Designing a minibinder against a bacterial cold shock protein

The surface covered in this design run lies on the major cold shock protein of bacteria. It is a sheet of strands with exposed aromatic side chains, bordered by charged residues and loops, together with a stretch near the N-terminus. The binder is a three-helix protein of 92 residues. All structures and outcomes here were computed, so each change in binding is a prediction that nobody has measured.

Target sequence: MFYRFTFRKIRFTILSKGNKYIMANGTVKWFNATKGFGFITSEDGQDLFAHFSSIQSDGFKSLDEDQKVEFDVEVGQRGPQAVNITKA

Starting binder: SLEEAYKIVDKMFDEAEEELAEEVPPALRKPVRKLIDHVKNMAKSLVREHGITDPRLVRMAANYMIDEAEDEVEEMVKQHEAEEAAAAAANQ

The two are predicted to dock like this:
């Protein structure tokens, strides 16, 4: 059954779907392990959202402030965010 | 300033609460309001903890937390509708 409600996330997802990955490098600005997210500053100075589930780690999924990282930039429904994050 | 960051958080969460209250069953309005208010207070704690005063970053963090709260609301609505459907099927 499809929702008729206009939740911000559901409506946005329906109207603007697109996936375009751009590989980039950057540095962790901060990461809150309790909340499971943080921000990465790319080399060109753009701040990108980073969710813990996007961290490519075989152990505890967390990032440290100033950690060097490699990632793809997903440009889509909410603008750019960091995905496939690996520690460099 | 931190005060300005809190104003942004307040505005975004108040708008989200208003939108969600219109979209959920009446029985869920109070639980949803309590959830959104709790997440708003968590967002304020987060901006204070990390010294986040850049309005752009405040909005990005608040948007993420609102999205997570909306996912929880969606699950609450699904559970409520499933209970209603089960009750209706039992009466047929």
């Amino acid at each position: 059954m499809f929702y008729r409600f206009t939740f911000r996330k559901i409506r946005f997802t329906i109207l603007s779907k697109g996936n375009k990955y751009i590989m980039a490098n950057g540095t962790v600005k901060w990461f809150n392990a309790t909340k499971g997210f943080g921000f990465i500053t790319s080399e060109d100075g753009q701040d990108l959202f980073a969710h813990f589930s996007s961290i490519q780690s075989d152990g505890f999924k967390s990032l440290d402030e100033d950690q060097k990282v490699e990632f793809d930039v997903e440009v889509g429904q909410r603008g750019p965010q960091a995905v496939n994050i690996t520690k460099a | 300033s931190l005060e300005e960051a809190y104003k942004i958080v307040d505005k975004m969460f108040d708008e989200a609460e208003e939108e969600l209250a219109e979209e959920v069953p009446p029985a869920l309005r109070k639980p949803v309001r309590k959830l959104i208010d709790h997440v708003k207070n968590m967002a304020k704690s987060l901006v204070r903890e990390h010294g986040i005063t850049d309005p752009r970053l405040v909005r990005m963090a608040a948007n993420y937390m609102i999205d997570e709260a909306e996912d929880e609301v969606e699950e609450m609505v699904k559970q409520h509708e499933a209970e209603e459907a089960a009750a209706a099927a039992a009466n047929q």

Each round applied several mutations to the baseline, the best design so far. The first baseline was the starting binder, which could not be placed reliably on the target. Mutations always refer to the binder.

Round 1 tried H50L+R56H+N63W, and predicted binding stayed about level. The variant did find a pose. L50, in helix 2, lay against target W30 and F39 and made a backbone hydrogen bond to K29, while H56 and W63, in helix 3, met target R78. These mutations were not kept.

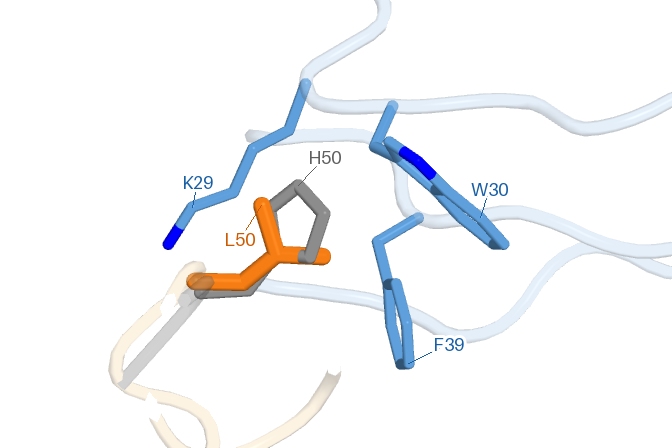
H50L near target K29, W30 and F39, with the old binder laid onto the new pose; old side chains are gray, new ones orange and target residues blue. These views use one predicted model apiece and draw its polar contacts as dashes; only those that persist from model to model count as bonds in the text.

Round 2, L20I+H50E+V77Y, changed one residue in each helix and was predicted to bind worse. Neither it nor the baseline had a dependable pose, so contacts could not explain the difference.

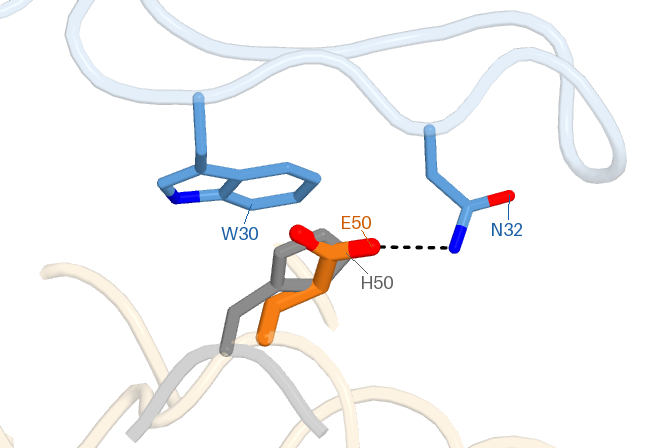
H50E beside target W30 and N32.

In round 3, M60K+M65L+E74L was expected to hurt. All the mutations lay in helix 3, adding a positive charge and removing a negative one, and the binder's placement remained uncertain.

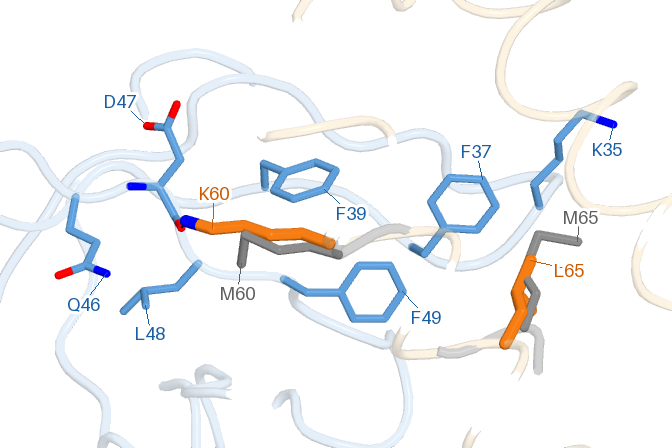
M60K and M65L with target residues including F37, F39, D47 and F49.

With I52A+L57I+E81M in round 4, the modelled interface improved greatly. A clear pose emerged, with A52, in the loop before helix 3, resting on target W30 and I57, in that helix, packing against W30, F39 and D47. M81 only grazed target Y3. A small residue beside a branched hydrophobic one may have let the binder settle onto the aromatic rings, though no mutation was tested alone. This became the baseline.

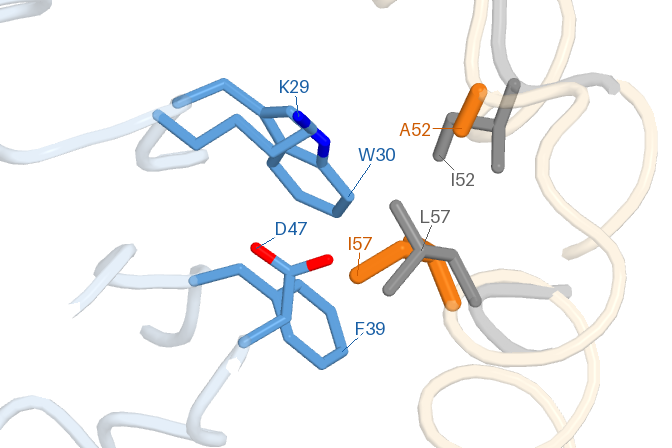
L57I and I52A against target K29, W30, F39 and D47.

Round 5 brought E23Q+V24H+D54F, which was predicted to bind much worse, with no reliable pose. Binder E23, in helix 1, had hydrogen bonded to target T6, and the loop residue V24 had brushed Y3. Binder D54, also in a loop, had sat near the like charge of target D47, but removing that apparent repulsion did not rescue this combination.

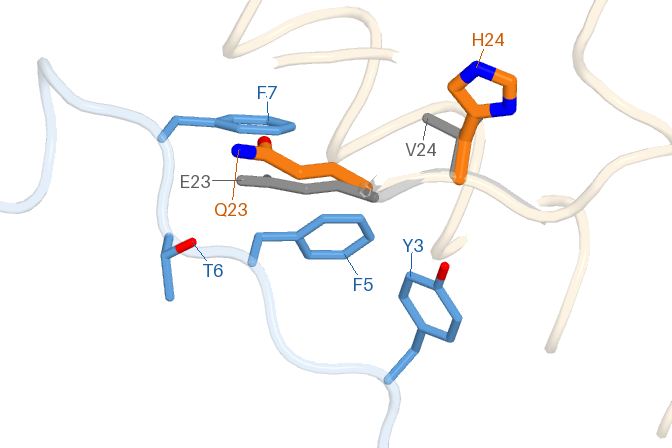
E23Q and V24H, laid onto the earlier pose, near target Y3, F5, T6 and F7.

L46F+M60L+V73Y+E74I followed in round 6, and the modelled interface deteriorated sharply, losing its pose. Binder L46, in helix 2, had nestled among target W30, N32, K35 and F37, where a rigid ring may not fit. In helix 3, M60 had packed on target F39, and E74 and, more faintly, V73 had touched F7.

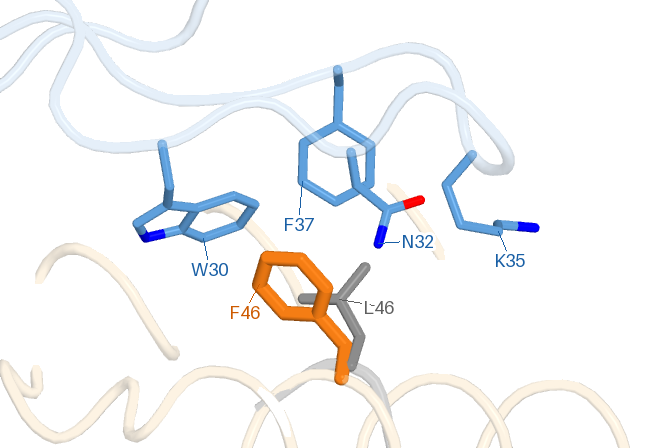
L46F, laid onto the earlier pose, among target W30, N32, K35 and F37.

Round 7 tested V24F+L46Y+E70L, which was expected to hurt badly. The binder could no longer be placed with confidence. Another aromatic residue had replaced L46, adding to the suspicion of crowding, although the swap of helix 3's E70, which had lain against target F7, could also have mattered.

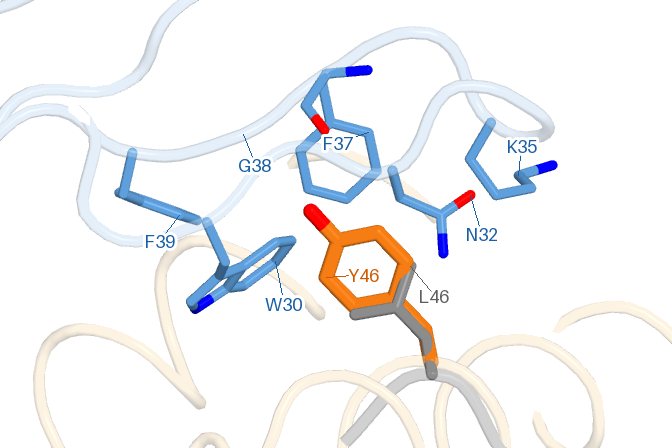
L46Y, laid onto the earlier pose, near target W30, N32, K35, F37 and F39.

For round 8, A61E+D67E+E74K in helix 3, predicted binding was far worse and the pose was lost. Binder A61 had packed on target F37 and F39, an unfavorable place to bury a carboxylate. D67 had formed salt bridges with target R8 and R78; glutamate keeps that charge but holds it farther out. E74K reversed a charge beside target F7.

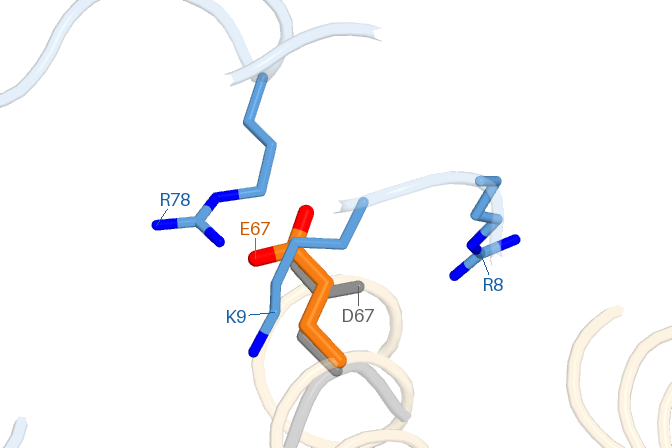
D67E, laid onto the earlier pose, with target R8, K9 and R78.

The round 9 variant, E23L+P25V+D67H+D71N, was predicted to bind worse. L23 traded the hydrogen bond to target T6 for packing on R4 and F5, and residue 25 shifted from target Y3 to F2. H67 lost the salt bridges to target R8 and R78, and N71 reduced the one with K9 to a hydrogen bond. Binder E19 gained a bridge to R8, but N63 and I66 lost touch with it. Stripping acids from beside this basic patch plausibly cost more than it returned.

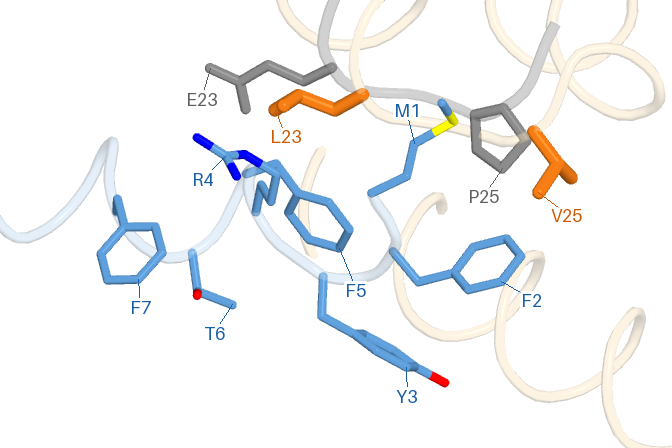
E23L and P25V along target residues M1 to F7.

In round 10, L20K+L46W+I66E made the modelled interface much worse, leaving no trustworthy pose. Binder L20, in helix 1, had packed on target F7, and I66, in helix 3, on R8. Both hydrophobic residues became charged, while the snug site at 46 received the largest ring available.

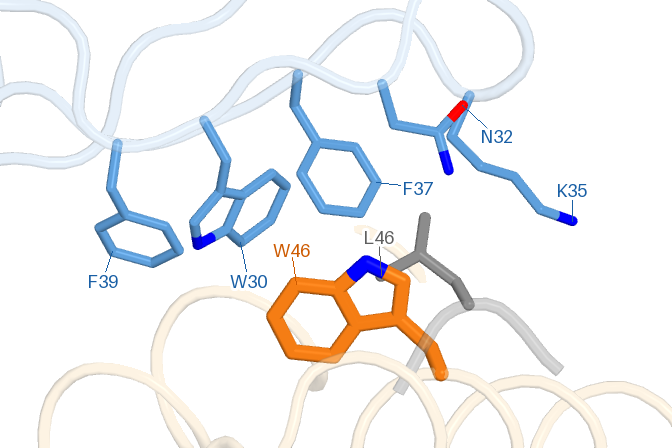
L46W among target W30, N32, K35, F37 and F39.

Round 11 combined E23Q+V24I+M42E+Y64H and was predicted to bind better. In helix 2, M42 had scarcely reached target K35, whereas E42 formed a salt bridge with it. Q23 packed on target F5 and T6 and hydrogen bonded to the T6 backbone, and I24 made no lasting contact. H64, in helix 3, kept tyrosine's packing on target F37 and F49 but gave up its contact with H51. The new charge pair was an appealing explanation, but it was not isolated. All these mutations entered the baseline, including E23Q, which had been part of the losing set in round 5.

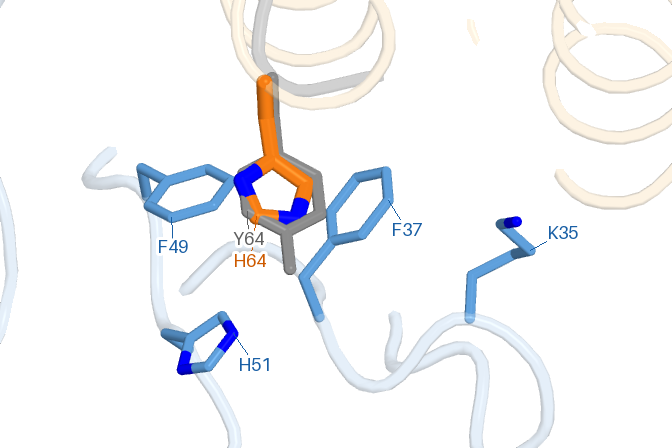
Y64H with target K35, F37, F49 and H51.

Round 12 put K30P+L46V+V47L into helix 2, with little change in predicted binding. Binder residues 30 and 47 made no consistent target contact before or after. V46 still packed on target W30 and N32 but no longer reached K35 or F37, suggesting that this site accepts a smaller side chain more readily than a larger one. The baseline stayed.

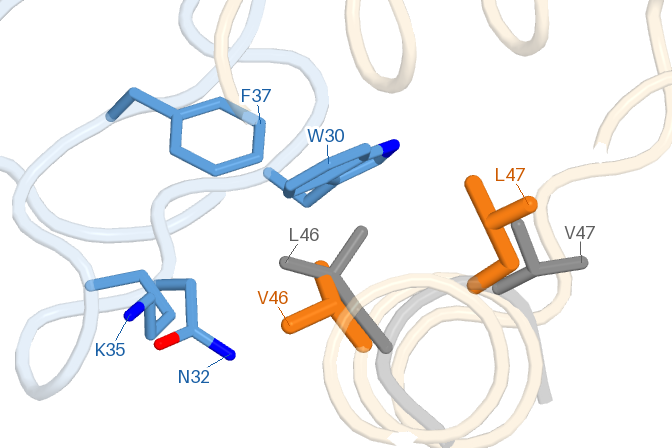
L46V and V47L near target W30, N32, K35 and F37.

H50E+I66V+E70S, in round 13, was expected to hurt. E50 kept histidine's contact with target W30 and a hydrogen bond to N32, but stopped packing on N32. V66 hardly reached target R8, and S70 left R8 while staying on F7. Despite small gains elsewhere, the shorter side chains probably left that arginine less well supported.

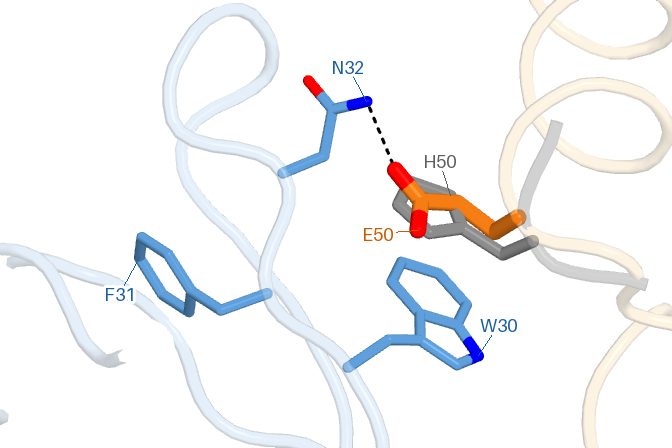
H50E beside target W30, F31 and N32.

Round 14 tried E19D+L46W+E70R, and the modelled interface deteriorated severely. As with every variant carrying a ring at 46, no dependable pose remained. E70R also put a positive charge where glutamate had lain against target R8, while E19D shortened a helix 1 residue that had only brushed R8.

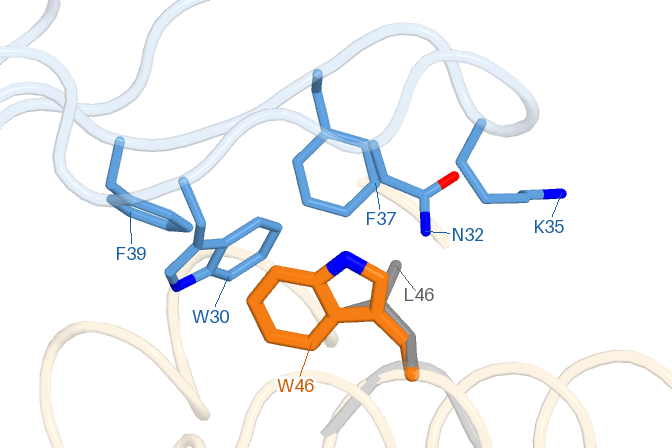
L46W, laid onto the earlier pose, with target W30, N32, K35, F37 and F39.

With K11R+Q23E+I57L+H64Y in round 15, the binder was predicted to bind worse. R11, like the lysine before it, stayed clear of the target, and the other mutations restored starting residues. E23 hydrogen bonded to target T6 but lost F5, L57 touched the same residues as isoleucine, and Y64 regained its hydrogen bond to target H51. The contacts did not clearly explain the decline.

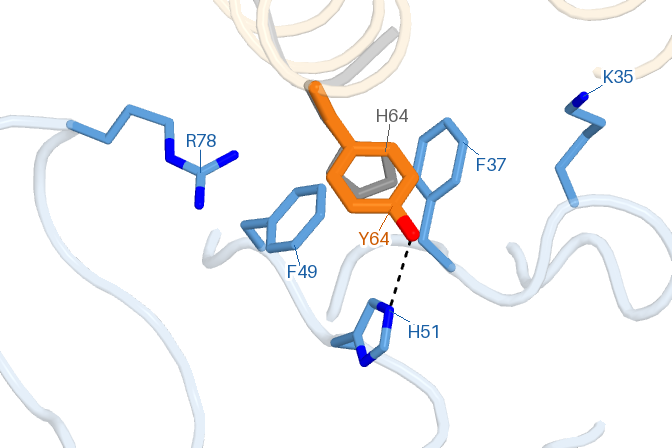
H64Y with target K35, F37, F49, H51 and R78.

Round 16, E42K+H50A+A52Q+E74H, was expected to hurt heavily, and it had no reliable pose. K42 replaced the salt bridge partner of target K35 with a like charge. A50 removed the ring that had packed on target W30 and hydrogen bonded to N32, Q52 added bulk beside W30, and H74 altered a contact with F7. Any of these could have contributed.

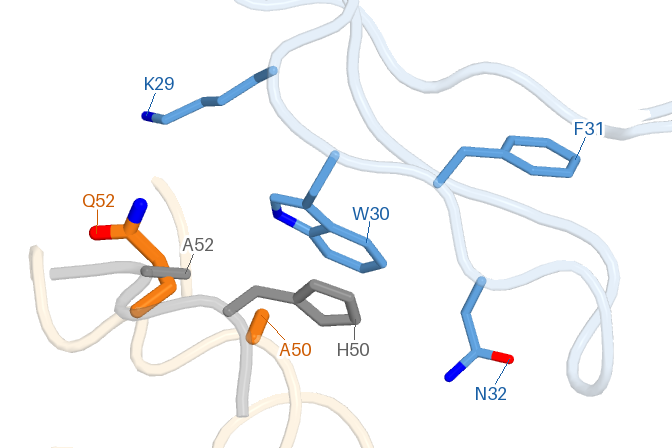
H50A and A52Q near target K29, W30, F31 and N32.

In round 17, I24V+I57A+H64F was predicted to bind far worse. Residue 24 remained away from the target, and F64 kept target F37 and F49 while adding H51. A57 touched only target F39, having lost isoleucine's contacts with K29 and D47. That lost packing was a likely cause, although the change at 64 could share the blame.

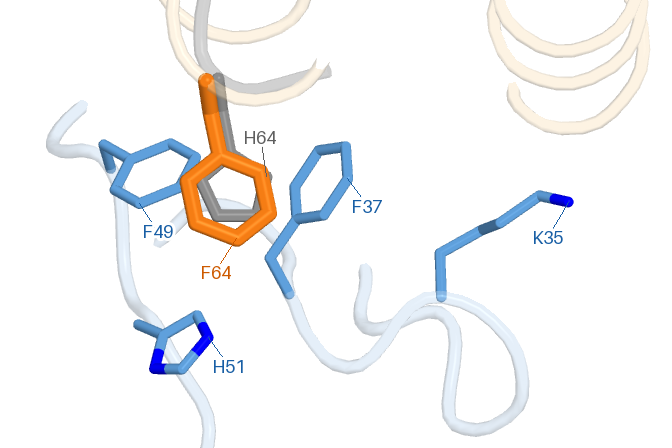
H64F against target K35, F37, F49 and H51.

The modelled interface deteriorated greatly with L46I+I57Q+D67N+E70Y in round 18. I46 lost target N32, and Q57 exchanged its packing on K29 and D47 for hydrogen bonds to W30 and D47, while packing on W30 and F39. N67 touched target R78 without a salt bridge, and Y70 kept F7 but lost R8. The new hydrogen bonds apparently could not offset a polar group at 57 and the removal of acids near the arginines.

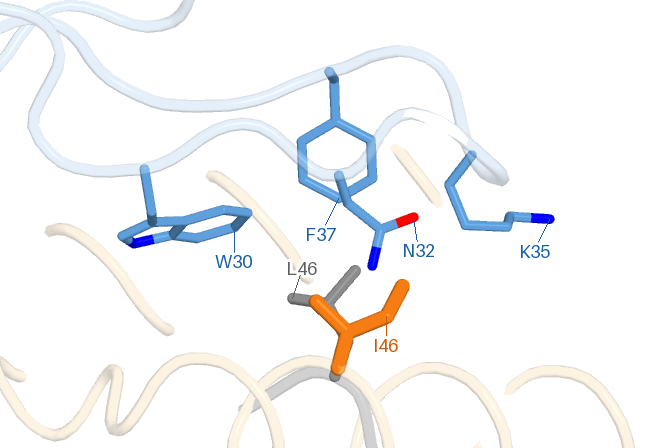
L46I among target W30, N32, K35 and F37.

Round 19 made I57F+D67I+V77L in helix 3, and predicted binding fell steeply, with the pose lost. Phenylalanine may have been too bulky for the space between target K29, F39 and D47. I67 could not pair with target R78, and L77 enlarged a residue that had rested on F5.

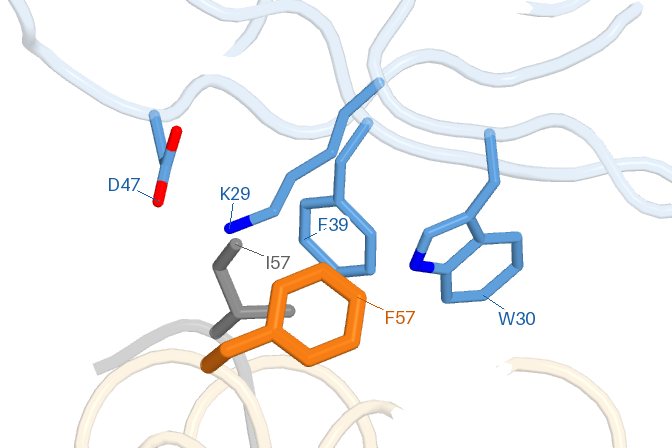
I57F with target K29, W30, F39 and D47.

The best design overall came from round 11 and carried I52A+L57I+E81M and E23Q+V24I+M42E+Y64H. It had a confident modelled interface and was predicted to bind far better than the start.

Final binder: SLEEAYKIVDKMFDEAEEELAEQIPPALRKPVRKLIDHVKNEAKSLVREHGATDPRIVRMAANHMIDEAEDEVEEMVKQHMAEEAAAAAANQ

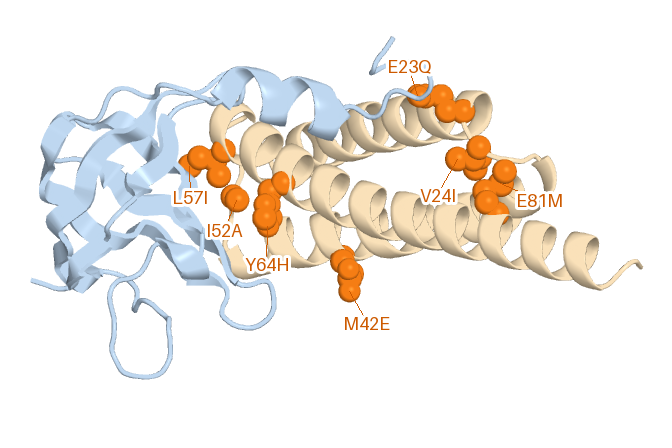
The final complex, with the target pale blue, the binder pale orange and side chains that differ from the start as orange spheres.

Mutations always came in groups, so preferences at single positions are inferences. Over target W30, F37, F39 and F49, the predictions favor closely fitting, mostly hydrophobic binder residues: leucine or valine at 46, alanine at 52 and 61, isoleucine at 57 and methionine at 60 and 65. Histidines suit 50, beside target W30 and N32, and 64, where reaching target H51 brought no evident benefit. Target F5, T6 and F7 are covered by binder L20, Q23, V73, E74 and V77.

Around that core, the predictions favor acids facing the target's basic residues: binder E42 at K35, D67 at R78, E70 at R8 and D71 at K9, with N63 and I66 also supporting R8. They argue against rings at 46, a tiny, polar or aromatic residue at 57, charges at the packing positions 20, 61 and 66, and neutralizing or reversing those acids.